# Designing a minibinder for S-adenosylmethionine decarboxylase proenzyme

The target is S-adenosylmethionine decarboxylase proenzyme, the precursor of an enzyme in polyamine synthesis. The binding site lies mostly on helices and nearby loops, where nonpolar side chains mix with polar and charged ones.

Target sequence: MSQDEKVYGKHYLVEFQGCTPSTISHTSFVEKALLKAVEISQATYISHHVHQFSPQGVSAVVVIAESHFSIHTWPEDGYAAFDIFTCGEDMKPKKAIEYLATAFNAGNYSLQEISRGLP

The starting binder has 75 residues: QKKNRLSKEEFKRLVEEYVRREFGIPPDYKVKVNIFYDDDEEIYWGFIFVWDKNGKEVIPPGIEISEDELLEKLR

Computed backbone of the complex, before any changes:
Amino acid sequence: MSQDEKVYGKHYLVEFQGCTPSTISHTSFVEKALLKAVEISQATYISHHVHQFSPQGVSAVVVIAESHFSIHTWPEDGYAAFDIFTCGEDMKPKKAIEYLATAFNAGNYSLQEISRGLP
Amino acid sequence: QKKNRLSKEEFKRLVEEYVRREFGIPPDYKVKVNIFYDDDEEIYWGFIFVWDKNGKEVIPPGIEISEDELLEKLR
């Protein structure tokens, strides 16, 4: 039996490493990049919230009709933890991940996909 | 269709040349151009990073140029 038979959603867990710190330090750029990533993924935007840590670092969530995008950044380590949870068909989550890697100048990233709703 | 497209290599080279010329970037500064291909628009986007000779960033993050914008600037 294949994993394609039925899933309620997929969770894309991403580790962005070697990011240029300035790209992940402040809400202004991270917010812009996240909202563009939502557009690229073809998700349906609903709302978002961004939080600025002192002296630097961002935590943010974007609610989409298909569930969410979220990120938390550690600019001091060039690291960002990013995830997409989605029940949507015909979305492009991997393209959104590629966009963020490009925008953050990530040296590399890893991706783990987890099916949700399986017994 | 082919007329409006550059190869990835050519786009990257032309963006760097444009940025160095237009912003007077000295040859001992490092310029990096990260490329994203926009499937919907079928064009490249370049994200530009510039560091001085001491490794300090000299332009804000998120400076970007599309393939269409680049071709307009090169006319």
């Amino acid at each position: 039996m294949s994993q394609d038979e039925k899933v309620y959603g997929k969770h894309y867990l991403v580790e962005f490493q070697g990011c240029t710190p300035s790209t992940i330090s402040h809400t202004s750029f991270v917010e812009k990049a996240l909202l563009k990533a939502v557009e690229i993924s073809q998700a349906t935007y609903i709302s978002h919230h961004v939080h600025q840590f002192s002296p630097q670092g961002v935590s943010a969530v974007v609610v989409i009709a298909e569930s969410h995008f979220s990120i938390h950044t550690w600019p001091e380590d060039g690291y960002a933890a990013f995830d997409i949870f989605t029940c949507g068909e015909d979305m492009k989550p991997k393209k959104a991940i590629e966009y963020l890697a490009t925008a953050f100048n990530a040296g590399n990233y890893s991706l783990q996909e987890i099916s949700r709703g399986l017994p | 269709q082919k007329k409006n497209r550059l190869s990835k290599e050519e786009f990257k080279r032309l963006v760097e040349e444009y940025v160095r010329r237009e912003f007077g970037i000295p040859p001992d500064y490092k310029v990096k151009v990260n490329i994203f291909y926009d499937d919907d628009e079928e064009i490249y986007w370049g994200f530009i990073f510039v560091w001085d000779k001491n490794g300090k960033e000299v332009i804000p993050p998120g400076i970007e140029i599309s393939e269409d914008e680049l071709l307009e600037k090169l006319r």

All structures and binding outcomes here come from computation, not from measurement. Each design is made by editing the best design so far. Target residues are always identified as such, and all others belong to the binder.

## Design 1: N34S, I35R, E64K

Q: On the first strand, N34 hydrogen-bonds to target N105 and the backbone of target T102, which I35 grazes. E64, on the third strand, brushes target K32. What do N34S, I35R and E64K do together?

A: Computed binding goes down sharply, and the binder can no longer be placed reliably. Serine may be too short for the asparagine's hydrogen bonds, and K64 may repel target K32, but no single edit can be blamed. The starting design stays.

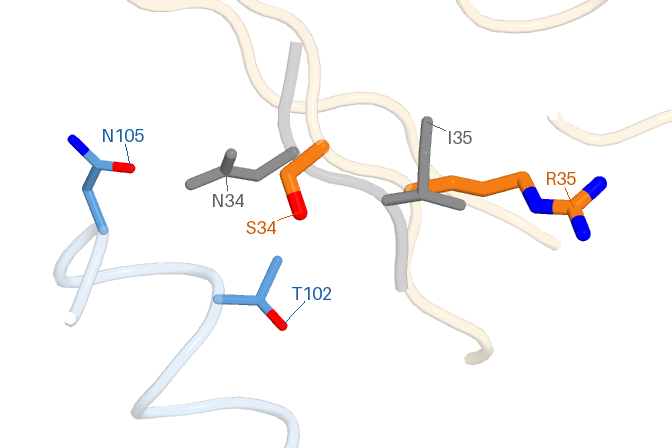
N34S and I35R near target T102 and N105, with the variant laid onto the earlier pose, old side chains in gray, new ones in orange and target residues in blue. Each close-up shows one of several predicted models, with close polar atoms joined by dashes; the description keeps to bonds found in a majority of the models.

## Design 2: F36D, D39R, W51S

Q: First-strand F36 rests against target I40, K95, E98, Y99 and T102. Loop residue D39 forms a salt bridge with target K95, and second-strand W51 skims target T20 and N105. How do F36D, D39R and W51S fare?

A: They are rejected, with a large fall in computed binding and no dependable pose. Replacing a well-packed ring with an acid is plausibly costly, as is facing a lysine with arginine, though these effects cannot be separated.

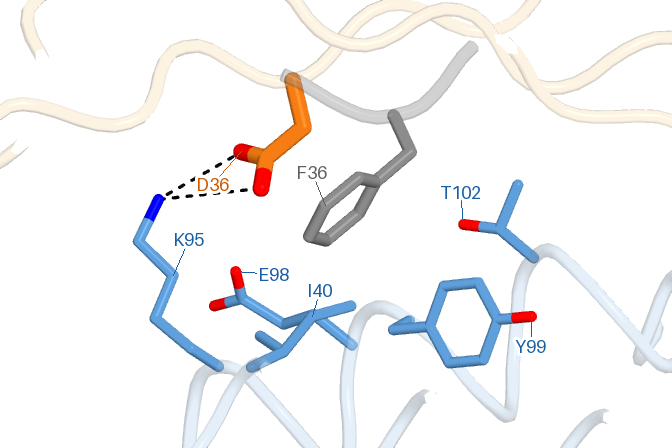
F36D beside target I40, K95, E98, Y99 and T102.

## Design 3: I35L, F47S, F49Y

Q: I35 grazes target T102. On the second strand, F47 covers target Y99, T102 and A103, while F49 meets target T23 and N105. What follows from I35L, F47S and F49Y?

A: Computed binding goes far down, so the starting design stands. L35 still grazes target T102, and S47 keeps only faint contact. Y49 adds hydrogen bonds to the backbone of target T102, A103 and N105, and W45 and E64 engage target K36. Lost aromatic packing, the added hydroxyl or both may outweigh these gains.

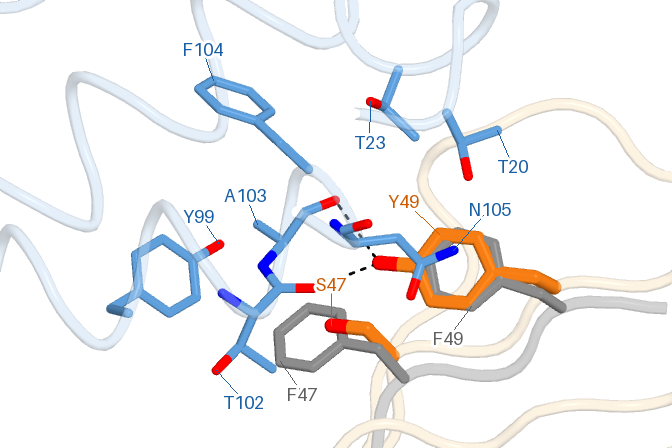
F49Y and F47S among target residues including T23, Y99, T102, A103 and N105.

## Design 4: Q1G, D39E, D40I

Q: Q1 has no lasting contact with the target. Loop residues D39 and D40 form salt bridges with target K95 and K92, respectively. What is the effect of Q1G, D39E and D40I?

A: Computed binding goes up, and all three edits are carried forward. E39 keeps the bridge to target K95, while I40 lightly meets target E39, I40 and Q42. Elsewhere, D38 pairs with target K36, E64 pairs with target K32, and F47 reaches target F29, although F36 and Y37 lose contacts with target K95. The binder may settle more favorably across the helices, but which edit matters is unresolved.

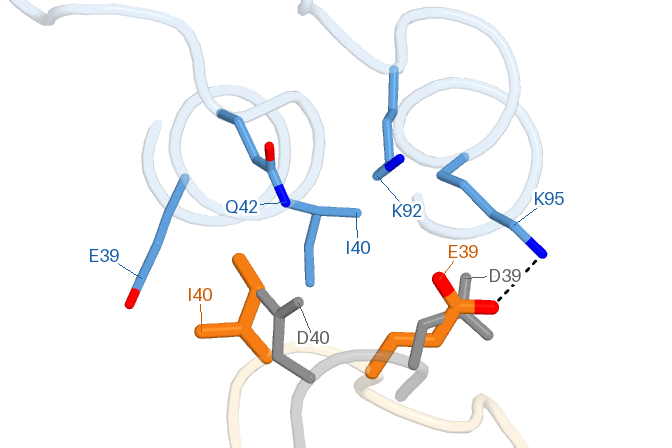
D40I and D39E with target E39, I40, Q42, K92 and K95.

## Design 5: F49P

Q: In the best design so far, F49 lies against target T20, T23 and N105. What does F49P do?

A: It sends computed binding steeply down and is discarded. Proline only brushes target N105, and N34 loses its hydrogen bond to target T102. Proline lacks both the aromatic surface and a backbone NH, so it probably disturbs the strand as well as the packing.

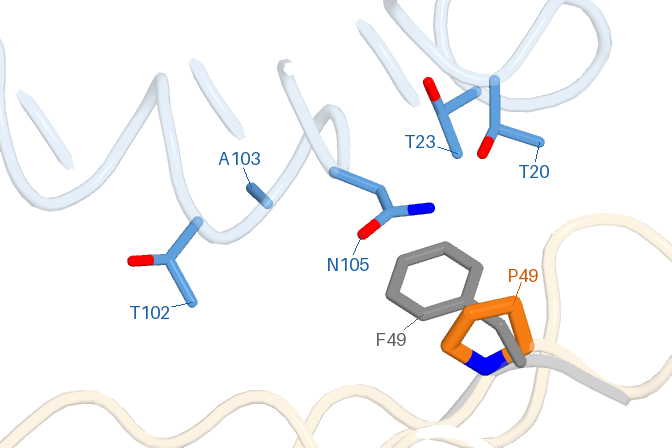
F49P near target T20, T23, T102, A103 and N105.

## Design 6: E39F

Q: Binder E39 forms a salt bridge from its loop to target K95. What happens with E39F?

A: Computed binding holds about level, and E39 is retained. The ring lies against target Q42, K92 and K95, while binder K32 loses its packing with target N105. The new surface contact may roughly repay the lost charge pair.

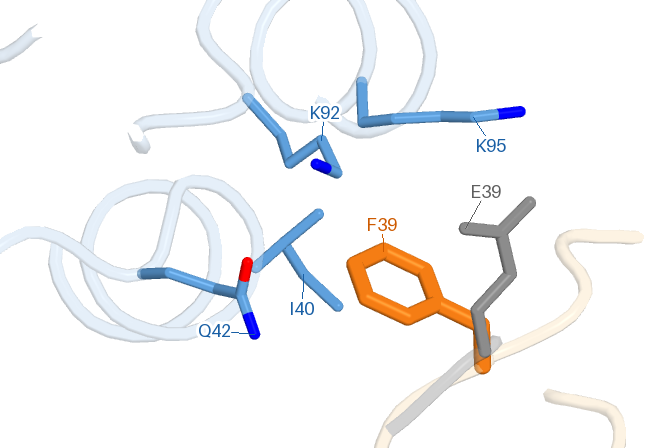
E39F beside target I40, Q42, K92 and K95.

## Design 7: N34Q, D38V, E64W

Q: N34 hydrogen-bonds to target T102 and N105. First-strand D38 forms a salt bridge with target K36, as E64 does with target K32. Where do N34Q, D38V and E64W lead?

A: Computed binding drops a long way, no trustworthy pose emerges, and the edits are left behind. Neither valine nor tryptophan can form a salt bridge, and glutamine may carry its amide too far out. Any of these could contribute.

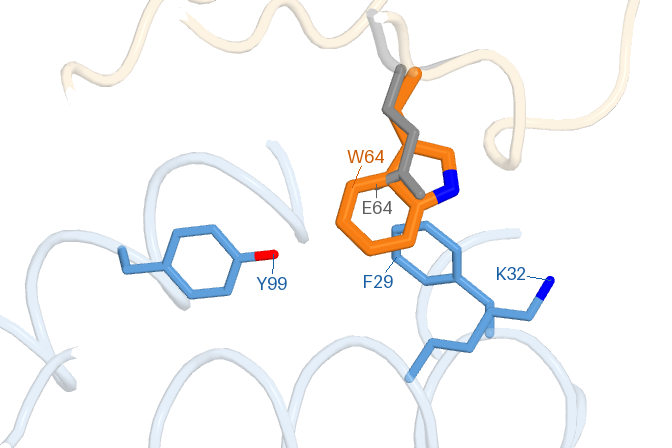
E64W with target F29, K32 and Y99.

## Design 8: E57H

Q: Loop residue E57 hydrogen-bonds to target S22. How does E57H compare?

A: Computed binding goes down, so glutamate stays. Histidine leans on target T20 in place of that bond, and binder I40 gains packing with target Q42. The flexible carboxylate seems a better partner for this small, polar patch.

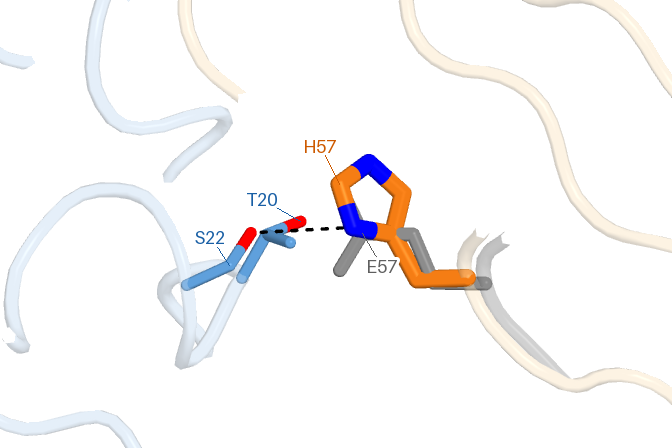
E57H near target T20 and S22.

## Design 9: F49Y

Q: F49 contacts target T20, T23 and N105. What does F49Y do on its own?

A: The result is a large drop in computed binding, and F49 remains. Tyrosine keeps those contacts and hydrogen-bonds to the backbone of target T102 and A103, while binder K32 loses packing with target N105. The contacts hardly explain so large a loss. Perhaps the hydroxyl crowds the site, or shedding its water costs more than the bonds return.

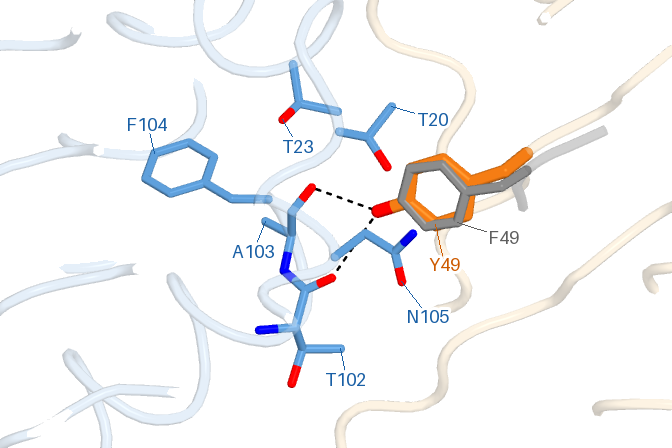
F49Y among target T20, T23, T102, A103, F104 and N105.

## Design 10: G62P

Q: G62, in the loop before the third strand, makes only glancing contact with target T23 and F29. What comes of G62P?

A: Computed binding goes up, making this the best design so far. Proline fits against both target residues. E64 also gains packing with target F29, and binder I40 with target Q42. The proline ring probably fills space that glycine leaves open, and it may steady the loop.

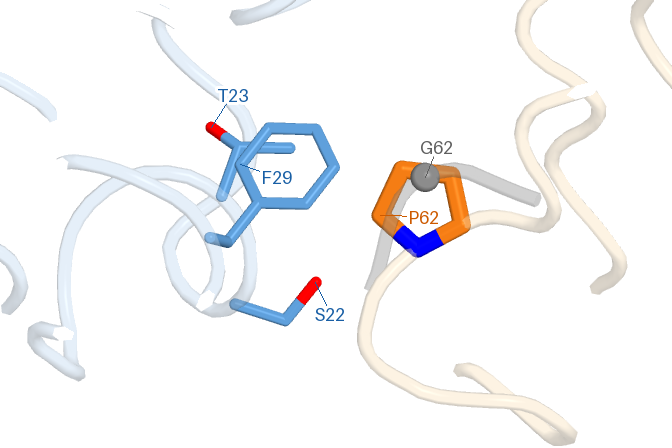
G62P beside target S22, T23 and F29.

## Design 11: F36I

Q: F36 now sits against target I40, E98, Y99 and T102. What does F36I change?

A: The edit takes computed binding down and is not kept. Isoleucine packs with only target E98 and Y99, and E64 loses packing with target K32. Hydrophobicity alone seems insufficient here, since the shorter, branched side chain spans less of the site than the ring.

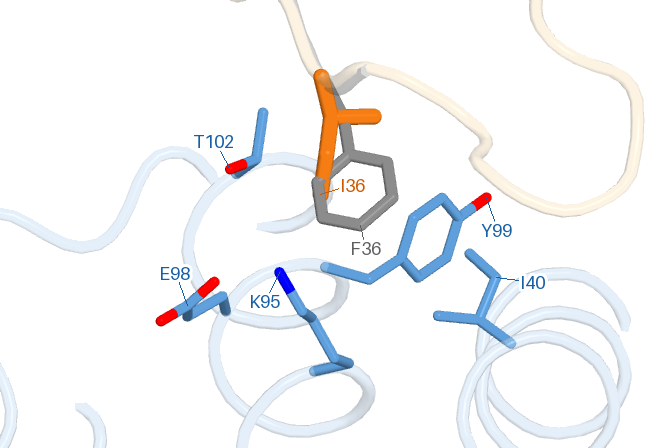
F36I with target I40, K95, E98, Y99 and T102.

## Design 12: K32F

Q: Binder K32, on the first strand, lies along target N105 and hydrogen-bonds to it. How does K32F fare?

A: Computed binding falls, and lysine is retained. The ring scarcely reaches target N105, though N34 gains packing with target T102. Lysine likely suits this polar partner because it is flexible and can donate a hydrogen bond.

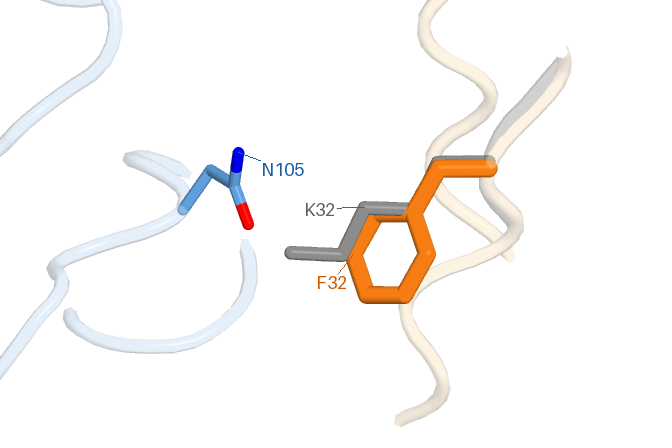
K32F next to target N105.

## Design 13: K56R

Q: Loop residue K56 makes no sustained contact with the target. What does K56R do?

A: Computed binding is essentially unchanged, and K56 stays. Arginine also finds no steady partner, although E64 loses packing with target K32. Keeping the same charge outside the interface presumably alters little.

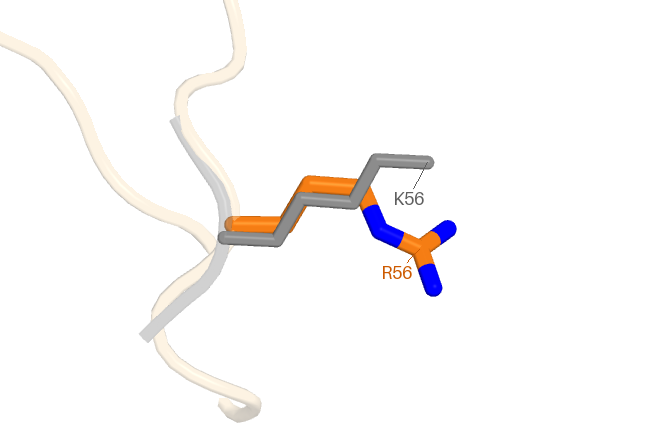
K56R, with no target residue close enough to draw.

## Design 14: F36I, V50A, S66T

Q: F36 spans target I40, E98, Y99 and T102. V50 and S66, on the second and third strands, have no persistent target contacts. What results from F36I, V50A and S66T?

A: Computed binding goes down, and none is carried forward. I36 packs only with target Y99, while A50 and T66 stay out of contact. E57 gains contacts with target T20 and S22, but binder I40 and E64 lose packing. F36I is the likeliest cause, because it lowers computed binding alone.

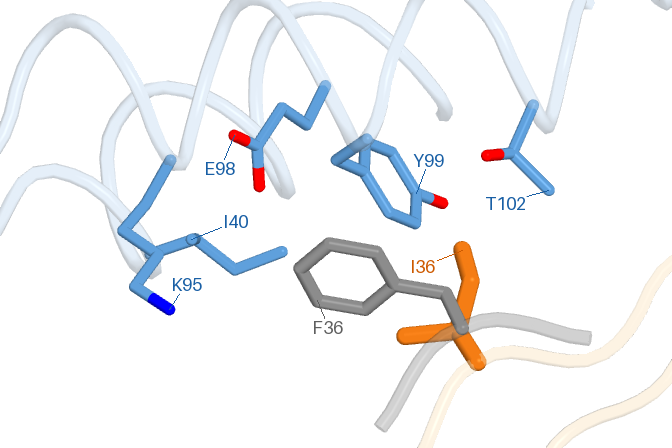
F36I near target I40, K95, E98, Y99 and T102.

## Design 15: R21K

Q: R21 sits in the binder's first helix, without a regular target partner. What is the effect of R21K?

A: Computed binding stays about where it is, and the edit is not adopted. Lysine likewise makes no lasting contact, which probably explains the indifference.

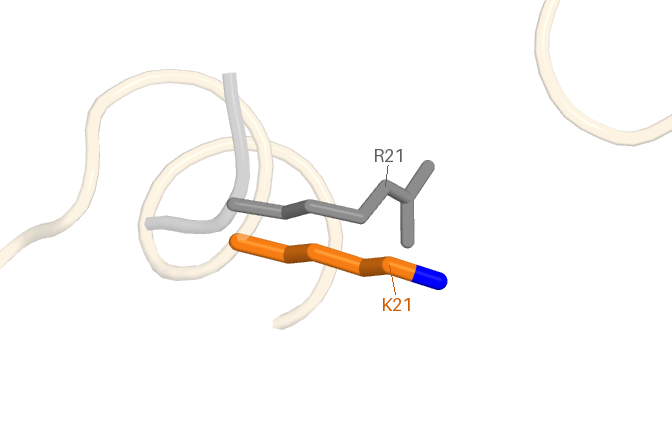
R21K, with no target residue within drawing range.

## Design 16: I35V, F49Y, E64M

Q: I35 grazes target T102, and F49 meets target T20, T23 and N105. E64 lies against target F29 and K32, forming a salt bridge with the latter. How do I35V, F49Y and E64M compare?

A: Computed binding goes down steeply, and the edits are dropped. V35 still grazes target T102. Y49 again bonds to the backbone of target T102 and A103 but loses target T23, while M64 merely brushes target K32 and Y99. F49Y could account for the fall, as design 9 suggests, and the missing salt bridge may add to it.

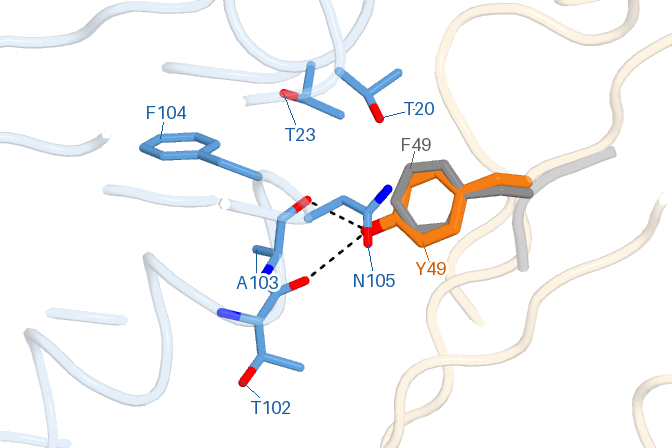
F49Y beside target T20, T23, T102, A103, F104 and N105.

## Design 17: P60L, P61E, E64S

Q: In the loop before the third strand, P60 skims target S22 and P61 rests on target F29. E64 engages target F29 and K32. What do P60L, P61E and E64S do?

A: They bring computed binding far down and are rejected. L60 and S64 have no steady target contact, and E61 only grazes target K32. P62 loses target T23, and E41 comes near the like-charged target E39. A looser loop and the lost salt bridge may both contribute.

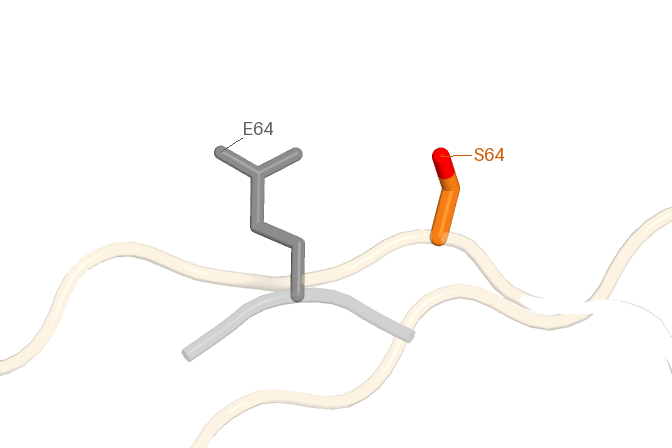
E64S, with the old binder laid onto the new pose and no target residue close enough to draw.

## The final design and what the target favors

Design 10 is the best overall. It carries Q1G, D39E, D40I and G62P, its computed binding is far above that of the start, and its interface is predicted with confidence.

Final sequence: GKKNRLSKEEFKRLVEEYVRREFGIPPDYKVKVNIFYDEIEEIYWGFIFVWDKNGKEVIPPPIEISEDELLEKLR

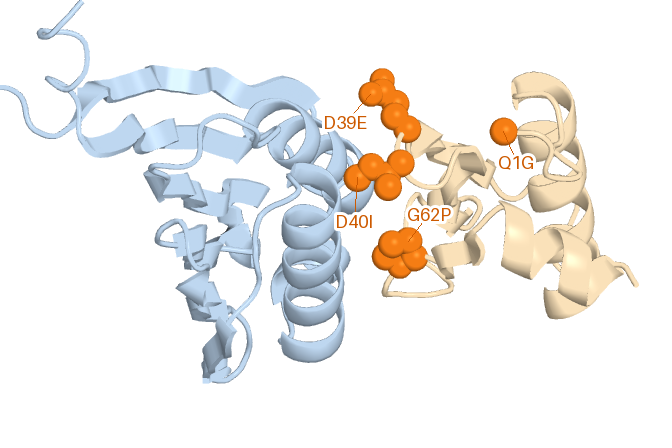
The final complex, with the target in pale blue, the binder in pale orange and side chains that differ from the start as orange spheres.

The predictions favor an aromatic center on the binder's strands. F36 spans target I40, E98, Y99 and T102, F47 covers target F29, Y99, T102 and A103, and F49 meets target T20, T23 and N105. Single edits support phenylalanine at 36 and 49, whereas the case for F47 rests on its contacts and a combined change. Beside this center, proline is favored over glycine at 62, where it joins P61 against target F29.

Around the rim, the predictions favor matched polar partners: binder K32 for target N105, and E57 for target S22. The best design also uses N34 for target T102 and N105, and the acids D38 and E64 for target K36 and K32, although their separate contributions are untested. Binder position 39 accepts either glutamate or phenylalanine near target K95, and binder I40 adds packing with target I40 and Q42.

The predictions argue against isoleucine at 36, proline or tyrosine at 49, phenylalanine at 32 and histidine at 57, and every combination that removes E64 fares poorly. They favor keeping the phenylalanines and their polar surroundings intact while adding close nonpolar contact from the loops.